Researcher: A loop glutamate on this target, a GNAT-family acetyltransferase from Eubacteriales, touches both chains of our starting antibody Fv.

Target: MTAEHTIRKMKAEDLDVVMEIWLDTNMRAHNFISQSYWEDNVQSVRDMISKAEVYVWEEDIGGAIRGFIGLCGNDVGGIFVSSTAQSAGIGSALMAHVKKIRQSLTLTVYEKNKRAVRFYEHERFRIKSETVDENTKEKEFIMVWKAQGQTD

Starting design: VH: QVQLVQSGAEVKKPGASVKVSCKASGYTSTNYILNWMRQAPGQGLEWMGWIFTEDGITTYADKFQGRVTFTLDTSISTAYMELSRLRSDDTAVYYCARREPDEDTGKKTKIWGQGTLVTVSS VL: DVVMTQSPLSLPVTLGQPASISCRSSQSLRRGFLPRGLHWYLQKPGQSPQLLIYEVSYRASGVPDRFSGSGSGTDFTLKISRVEAEDVGVYYCMQNLEVPKTFGQGTKLEIK

Folding the sequences together gives this model.
Amino acid sequence: MTAEHTIRKMKAEDLDVVMEIWLDTNMRAHNFISQSYWEDNVQSVRDMISKAEVYVWEEDIGGAIRGFIGLCGNDVGGIFVSSTAQSAGIGSALMAHVKKIRQSLTLTVYEKNKRAVRFYEHERFRIKSETVDENTKEKEFIMVWKAQGQTD
Amino acid sequence: QVQLVQSGAEVKKPGASVKVSCKASGYTSTNYILNWMRQAPGQGLEWMGWIFTEDGITTYADKFQGRVTFTLDTSISTAYMELSRLRSDDTAVYYCARREPDEDTGKKTKIWGQGTLVTVSS
Amino acid sequence: DVVMTQSPLSLPVTLGQPASISCRSSQSLRRGFLPRGLHWYLQKPGQSPQLLIYEVSYRASGVPDRFSGSGSGTDFTLKISRVEAEDVGVYYCMQNLEVPKTFGQGTKLEIK
């Protein structure tokens, strides 16, 4: 028996759980950045996510949301999977969903977040350039994916 | 509060090089990004690049790639920008700048040097 | 490169009246759901630029609350609720999400 799920657009009532996942995953993935940085940004991010194009991964039985992916145009705001779900397949399923509806995607990821970098590389993103987040002083990759001409 | 003090004005001929210094005074962290900008007379601001002072990694705007070099001398808290093969359209005021948090309020500020006029006369 | 377009380029204003400056980017400046990458500077006559607003809407240290920033995506606005004589100068928006970092053309605010 396969785990059954639905990927759907976020509803307004999902926002609280989406924000819990967002905060928890960022704090766990970014121990090189203070927890207060993430906590201080919760309200700004909540406002932005409420207006963004967001897809949730929802268990069919029980309706628990275990992950989400958000877009602003072609920019991926991130892929966030609940720590309680511990499944690499959720991230891939969310990414596959947005790849069906976009010709290209871009994102920014901290260099020190090696797990995320490896995930995006497996998802056929390539590093376009490097930058620094002046707020955290941490180095970042800018990564891109294209539906056609991936070999450029 | 940190201050950035730049070297004095320079007059150069086309084909020459110029090296502008930017010295930090006061308490300063050793982990920051120093930006270099310029402003031609009567015109807007143009970003030239940055240097990350922790490891010396540089990024140059494509327009300046191959002509500009950023360096550091951490022993005297001084950064340098060297621009070579000068042309008359390199005449500008050159600025260094860095972002600082205000430790008391947590709000951001940005510290700019006073600017260095480089005149390239044809 | 990300092109930053300001309007108006010249802004004569009567003391005590509000002023508004628009900035549009050629690409979205939002990354990772964080409000990043759009900043406002004021260059007073004869001075170096100074930071007014960072990350769209946060006032820099020492900036009076008559200055406010707003916007998202590609459209951003700086507002001054009541213009004072000390506000004269050239206002620049700037993006620092993409390399190269780029500035708008500037908006010259003058008292008429």

Modeller: Every structure here, and every rise, fall or tie in binding, is a computational estimate rather than a measurement. Numbering is sequential along each chain. Binder residues carry VH or VL; all others are the target's.

Researcher: Assume VH phenylalanine 52 to tyrosine is introduced. Is binding predicted to drop?

Modeller: No, it's predicted to stay level, so the starting design remains the parent, our running best. Tyrosine still rests against Lys139, reaches Val132 and hydrogen-bonds to the Lys137 backbone, without evident benefit.

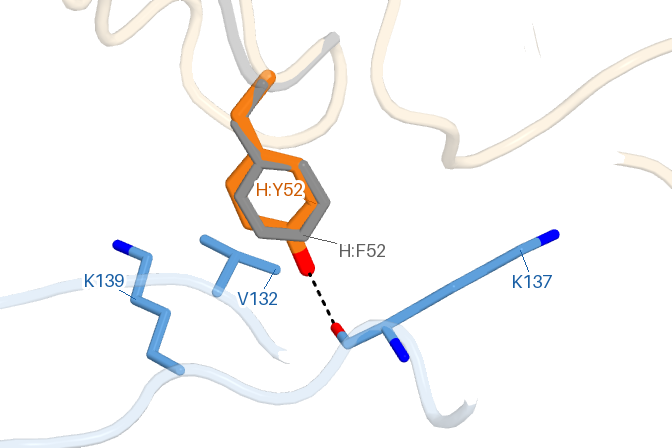
VH phenylalanine 52 (gray) to tyrosine (orange), with target Val132, Lys137 and Lys139 (blue). Dashes in these pictures mark polar contacts in a single prediction; the text follows the consensus of the predictions, so the two can differ.

Researcher: Does binding survive VH tryptophan 50 to proline intact?

Modeller: No, predicted binding weakens sharply. Tryptophan lies against Val132, whereas the variant cannot be placed reliably. Proline probably costs that hydrophobic contact and may distort the backbone.

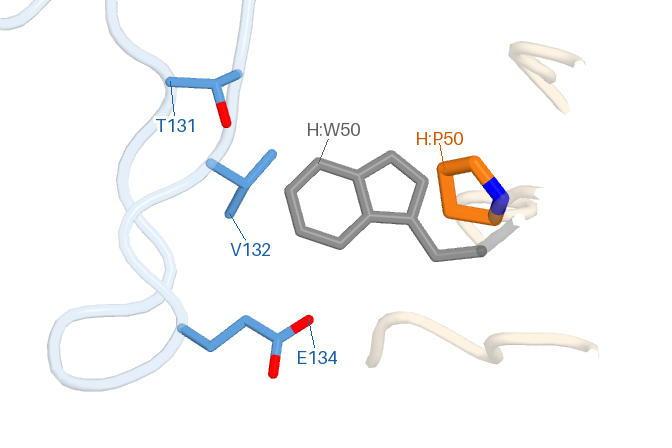
VH tryptophan 50 to proline, with target Thr131, Val132 and Glu134.

Researcher: I'm tempted to skip VH isoleucine 57 to glutamate with VL phenylalanine 33 to serine and VL glutamate 55 to histidine. Would I miss a better binder?

Modeller: No, predicted binding falls steeply, with no dependable docking. In the parent, VL Phe33 nestles among Val45, Ile49, Gly70, Gly77 and Phe80, VL Glu55 hydrogen-bonds to Asn135, and VH Ile57 grazes Lys139. Small, polar serine plausibly leaves that hydrophobic pocket empty, but this step cannot separate the three.

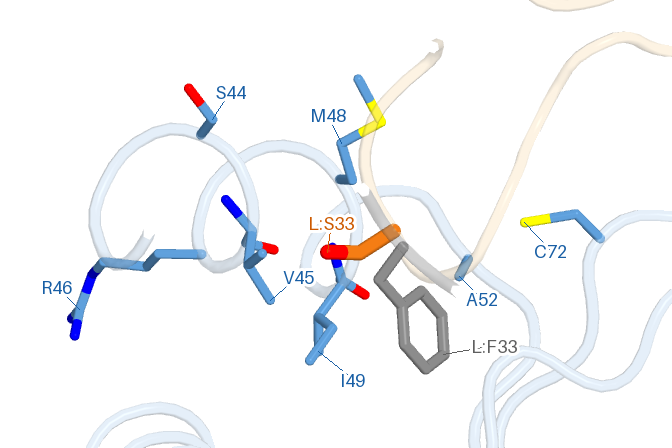
VL phenylalanine 33 to serine, overlaid on the parent's pose, with target Val45, Met48 and Ile49.

Researcher: Suppose we pair VH phenylalanine 52 to valine with VL tyrosine 58 to phenylalanine. Should binding drop?

Modeller: No, it's predicted to hold, and the parent stays. The Lys139 packing and the VL tyrosine's hydrogen bond to Ser44 both go, so neither seems essential.

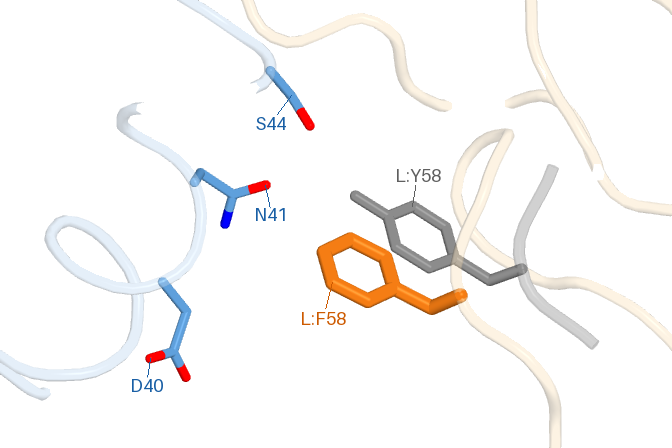
VL tyrosine 58 to phenylalanine, with target Asp40, Asn41 and Ser44.

Researcher: Does binding withstand VL asparagine 96 to histidine?

Modeller: Yes, it's modelled as intact, though the parent stays. Histidine only brushes Glu134 where asparagine makes a hydrogen bond, suggesting that bond contributes little.

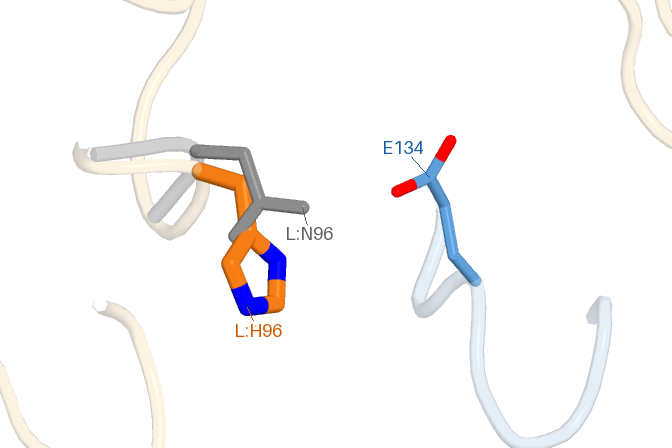
VL asparagine 96 to histidine, with target Glu134.

Researcher: Would omitting VH asparagine 31 to lysine with VH isoleucine 57 to methionine mean missing a better binder?

Modeller: Yes, predicted binding improves, and this becomes the parent. Lysine trades a backbone hydrogen bond with Lys137 for packing there and a salt bridge to Glu138, despite positive Lys112 nearby. Flexible methionine settles against Glu130 and Thr131, where isoleucine merely skims Lys139. Either substitution could be responsible.

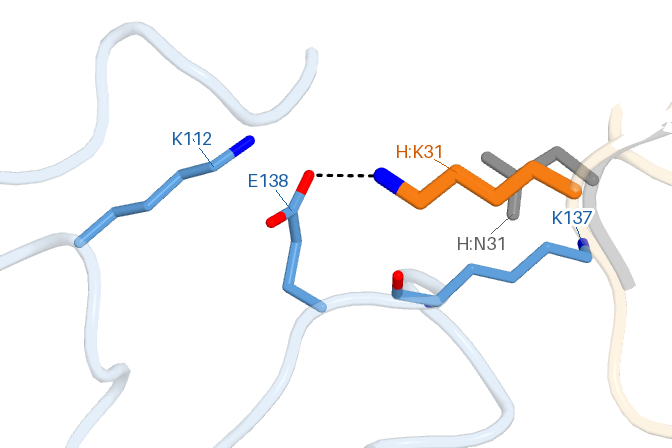
VH asparagine 31 to lysine, with target Lys112, Lys137 and Glu138.

Researcher: Assume VH phenylalanine 52 to alanine and VH aspartate 55 to tyrosine are introduced. Is a drop predicted?

Modeller: Yes, binding is predicted to drop. Alanine keeps Val132 but loses Lys139. Tyrosine touches both and hydrogen-bonds to the Lys139 backbone, but forfeits aspartate's salt bridge to that lysine. Since VH position 52 tolerates valine earlier, the lost charge is my suspect, though it isn't isolated.

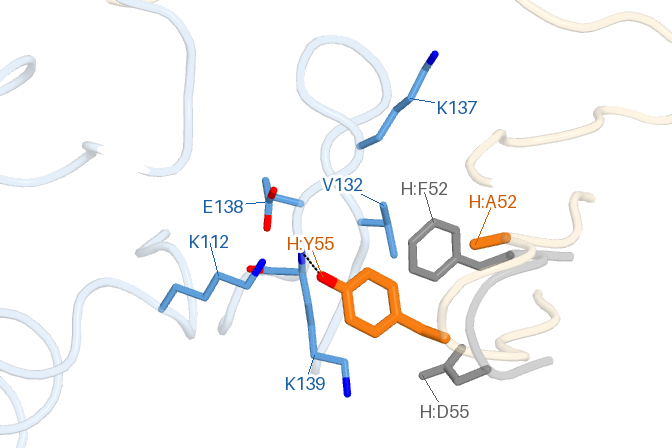
VH aspartate 55 to tyrosine and VH phenylalanine 52 to alanine, with target Val132 and Lys139.

Researcher: Does binding survive VH aspartate 102 to glutamate, VL arginine 31 to histidine and VL phenylalanine 33 to leucine together?

Modeller: No, it's predicted to weaken greatly. Leucine retains Ile49, Gly77 and Phe80 but loses Gly70 and Cys72, histidine shifts from Thr108 to Glu140, and VH position 102 hardly engages either way. Salt bridges to Asp133 and Glu138 vanish elsewhere. An underfilled pocket may be part of the cause.

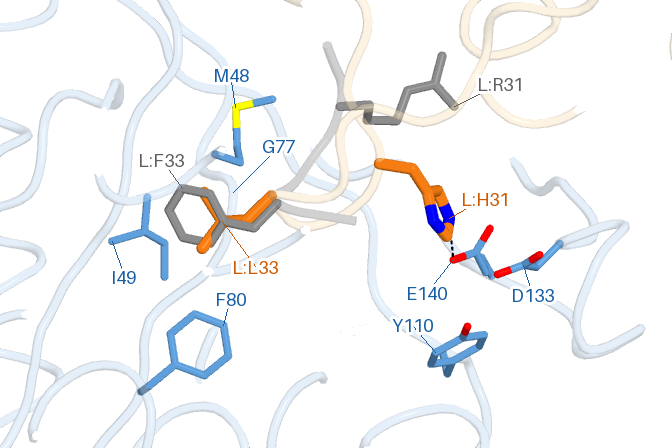
VL phenylalanine 33 to leucine and VL arginine 31 to histidine, with target Ile49, Phe80 and Glu140.

Researcher: If I drop VH isoleucine 33 to tyrosine from the panel, do I miss an improvement?

Modeller: No, predicted binding is far weaker, and the complex becomes uncertain. Isoleucine fits against Val132 and Glu134, where an aromatic ring probably lacks room.

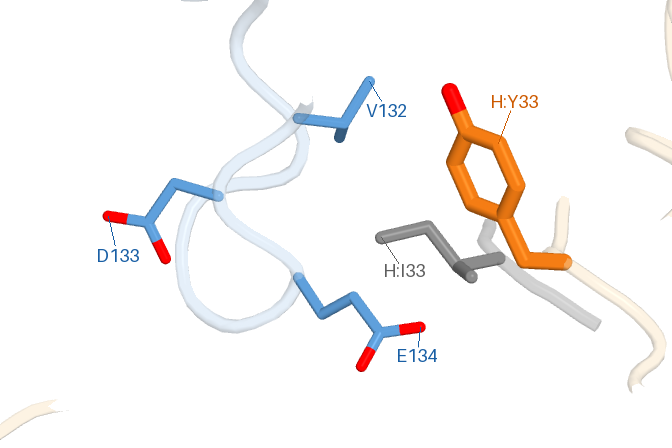
VH isoleucine 33 to tyrosine, with target Val132, Asp133 and Glu134.

Researcher: Suppose the next step is VH arginine 99 to methionine. Should binding fall?

Modeller: No, it's predicted to rise, giving a new parent. A hydrogen bond to Asn135 gives way to packing against Glu134, and VH Asp55 gains packing against Lys139. Arginine forms no salt bridge here, so a neutral chain may be cheaper to bury.

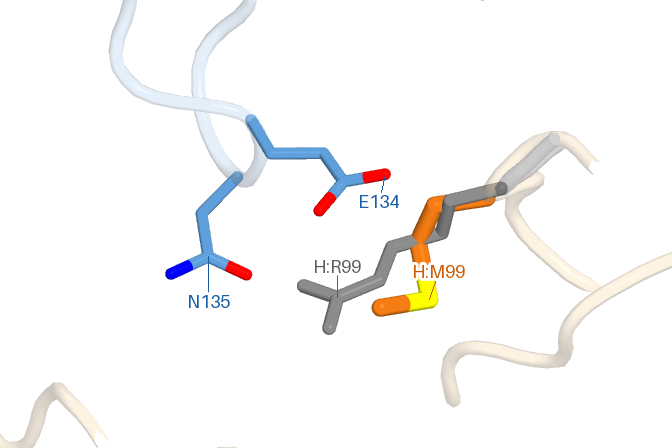
VH arginine 99 to methionine, with target Glu134 and Asn135.

Researcher: Does binding survive VH lysine 31 to arginine, VH isoleucine 33 to valine and VL arginine 30 to glutamine?

Modeller: Yes, and it's predicted to improve, so all three enter the parent. Arginine keeps the Glu138 salt bridge and adds a hydrogen bond to the Lys137 backbone. Valine releases Lys137 but holds Val132 and Glu134, while glutamine preserves the Cys72 contact. These contacts don't single out a cause.

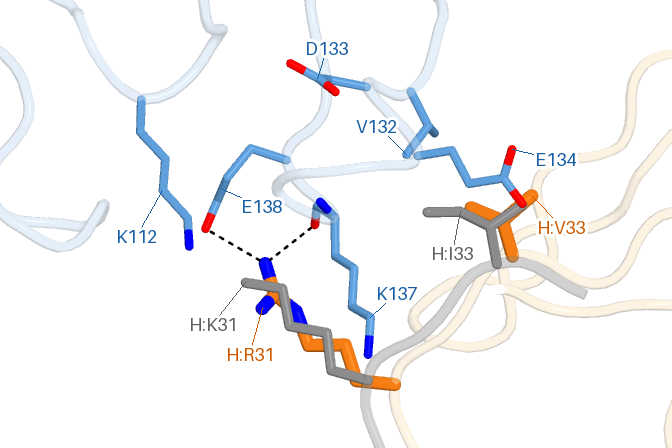
VH lysine 31 to arginine and VH isoleucine 33 to valine, with target Val132, Lys137 and Glu138.

Researcher: I'm tempted to skip the reversal, VH arginine 31 to lysine. Would I miss a better binder?

Modeller: No, predicted binding is about the same, and arginine stays. Lysine now makes the same contacts, backbone bond included, suggesting the preceding gain owes more to the other two substitutions.

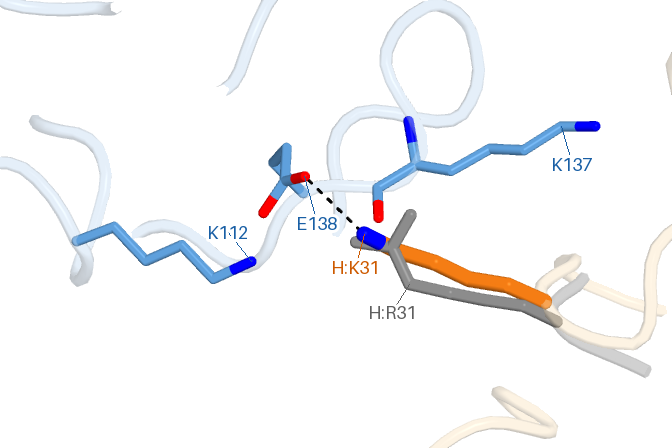
VH arginine 31 to lysine, with target Lys112, Lys137 and Glu138.

Researcher: Assume VL leucine 34 to arginine is introduced. Is binding expected to drop?

Modeller: No, it's expected to stay level, so leucine remains. Leucine sits against Trp22, Tyr37, Trp38 and Asn41. Arginine keeps Tyr37 and Trp38, adds Tyr110 and forms salt bridges with Asp133 and Glu140. Burying its charge may offset those gains.

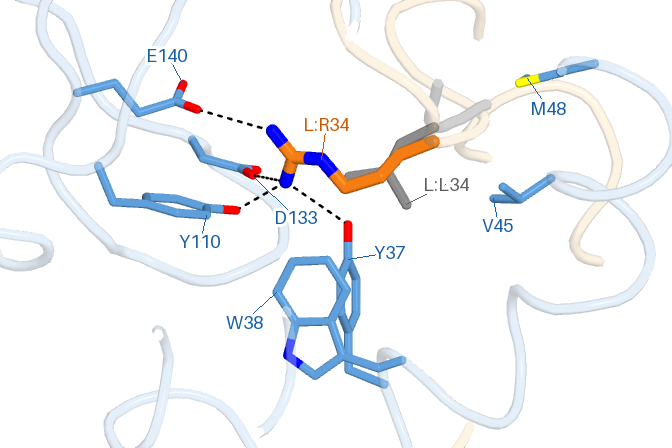
VL leucine 34 to arginine, with target Tyr37, Tyr110, Asp133 and Glu140.

Researcher: Does binding withstand VH phenylalanine 52 to tyrosine, VH methionine 99 to leucine and VL asparagine 96 to serine?

Modeller: Yes, it's predicted to hold, leaving the parent unchanged. Tyrosine again bonds to the Lys137 backbone, leucine lies against Glu134 and Asn135, and serine gives up the Glu134 hydrogen bond. Leucine seems an adequate nonpolar stand-in, though effects could cancel.

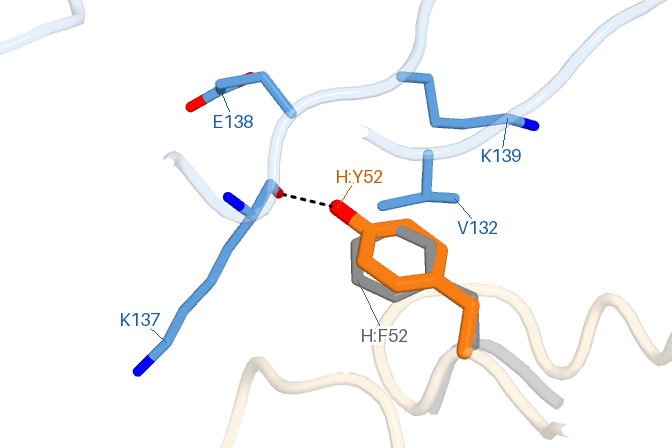
VH phenylalanine 52 to tyrosine, with target Val132, Lys137 and Lys139.

Researcher: Would dropping the combination of VH arginine 31 to glycine, VL glutamine 30 to valine and VL arginine 36 to histidine cost me a better binder?

Modeller: No, predicted binding declines severely. Glycine loses the Glu138 salt bridge, and histidine swaps those with Asp133 and Glu140 for a hydrogen bond to Tyr37. Valine keeps Cys72 and adds Met48. The lost charge pairs are the likeliest explanation, though none is isolated.

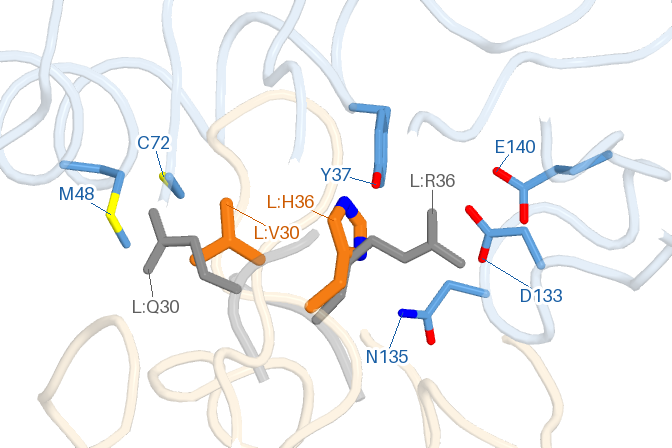
VL glutamine 30 to valine and VL arginine 36 to histidine, with target Tyr37, Cys72, Asp133 and Glu140.

Researcher: Which design comes out best?

Modeller: The current parent, predicted to bind far better than the start, with a confidently modelled interface. It carries VH Arg31, VH Val33, VH Met57, VH Met99 and VL Gln30.

Its sequence: VH: QVQLVQSGAEVKKPGASVKVSCKASGYTSTRYVLNWMRQAPGQGLEWMGWIFTEDGMTTYADKFQGRVTFTLDTSISTAYMELSRLRSDDTAVYYCARMEPDEDTGKKTKIWGQGTLVTVSS VL: DVVMTQSPLSLPVTLGQPASISCRSSQSLQRGFLPRGLHWYLQKPGQSPQLLIYEVSYRASGVPDRFSGSGSGTDFTLKISRVEAEDVGVYYCMQNLEVPKTFGQGTKLEIK

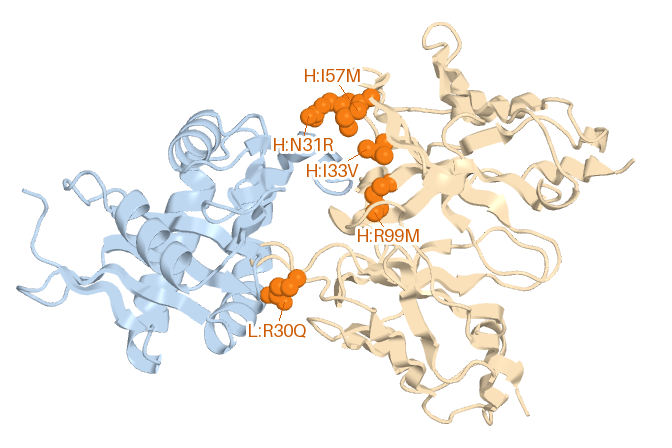
The final complex, target pale blue and binder pale orange, with side chains differing from the start as orange spheres.

Researcher: So what does this target want?

Modeller: Along the stretch from Glu130 to Glu134, the predictions favor nonpolar packing: a compact branched residue at VH 33, tryptophan at VH 50, methionine at VH 57, and methionine or perhaps leucine at VH 99. They also favor VL Phe33 in the Ile49 pocket and complementary charges: arginine or lysine at VH 31 for Glu138, VH Asp55 for Lys139, and VL Arg36 for Asp133 and Glu140. Support for the pocket, the charges and VH Met57 comes from combined substitutions, so it is less certain.

The predictions disfavor proline at VH 50, a bulky ring at VH 33, and combinations that shrink VL Phe33 or remove those charges. VH 52, VL 34, VL 58 and VL 96 look more forgiving, and extra contacts alone don't ensure stronger predicted binding.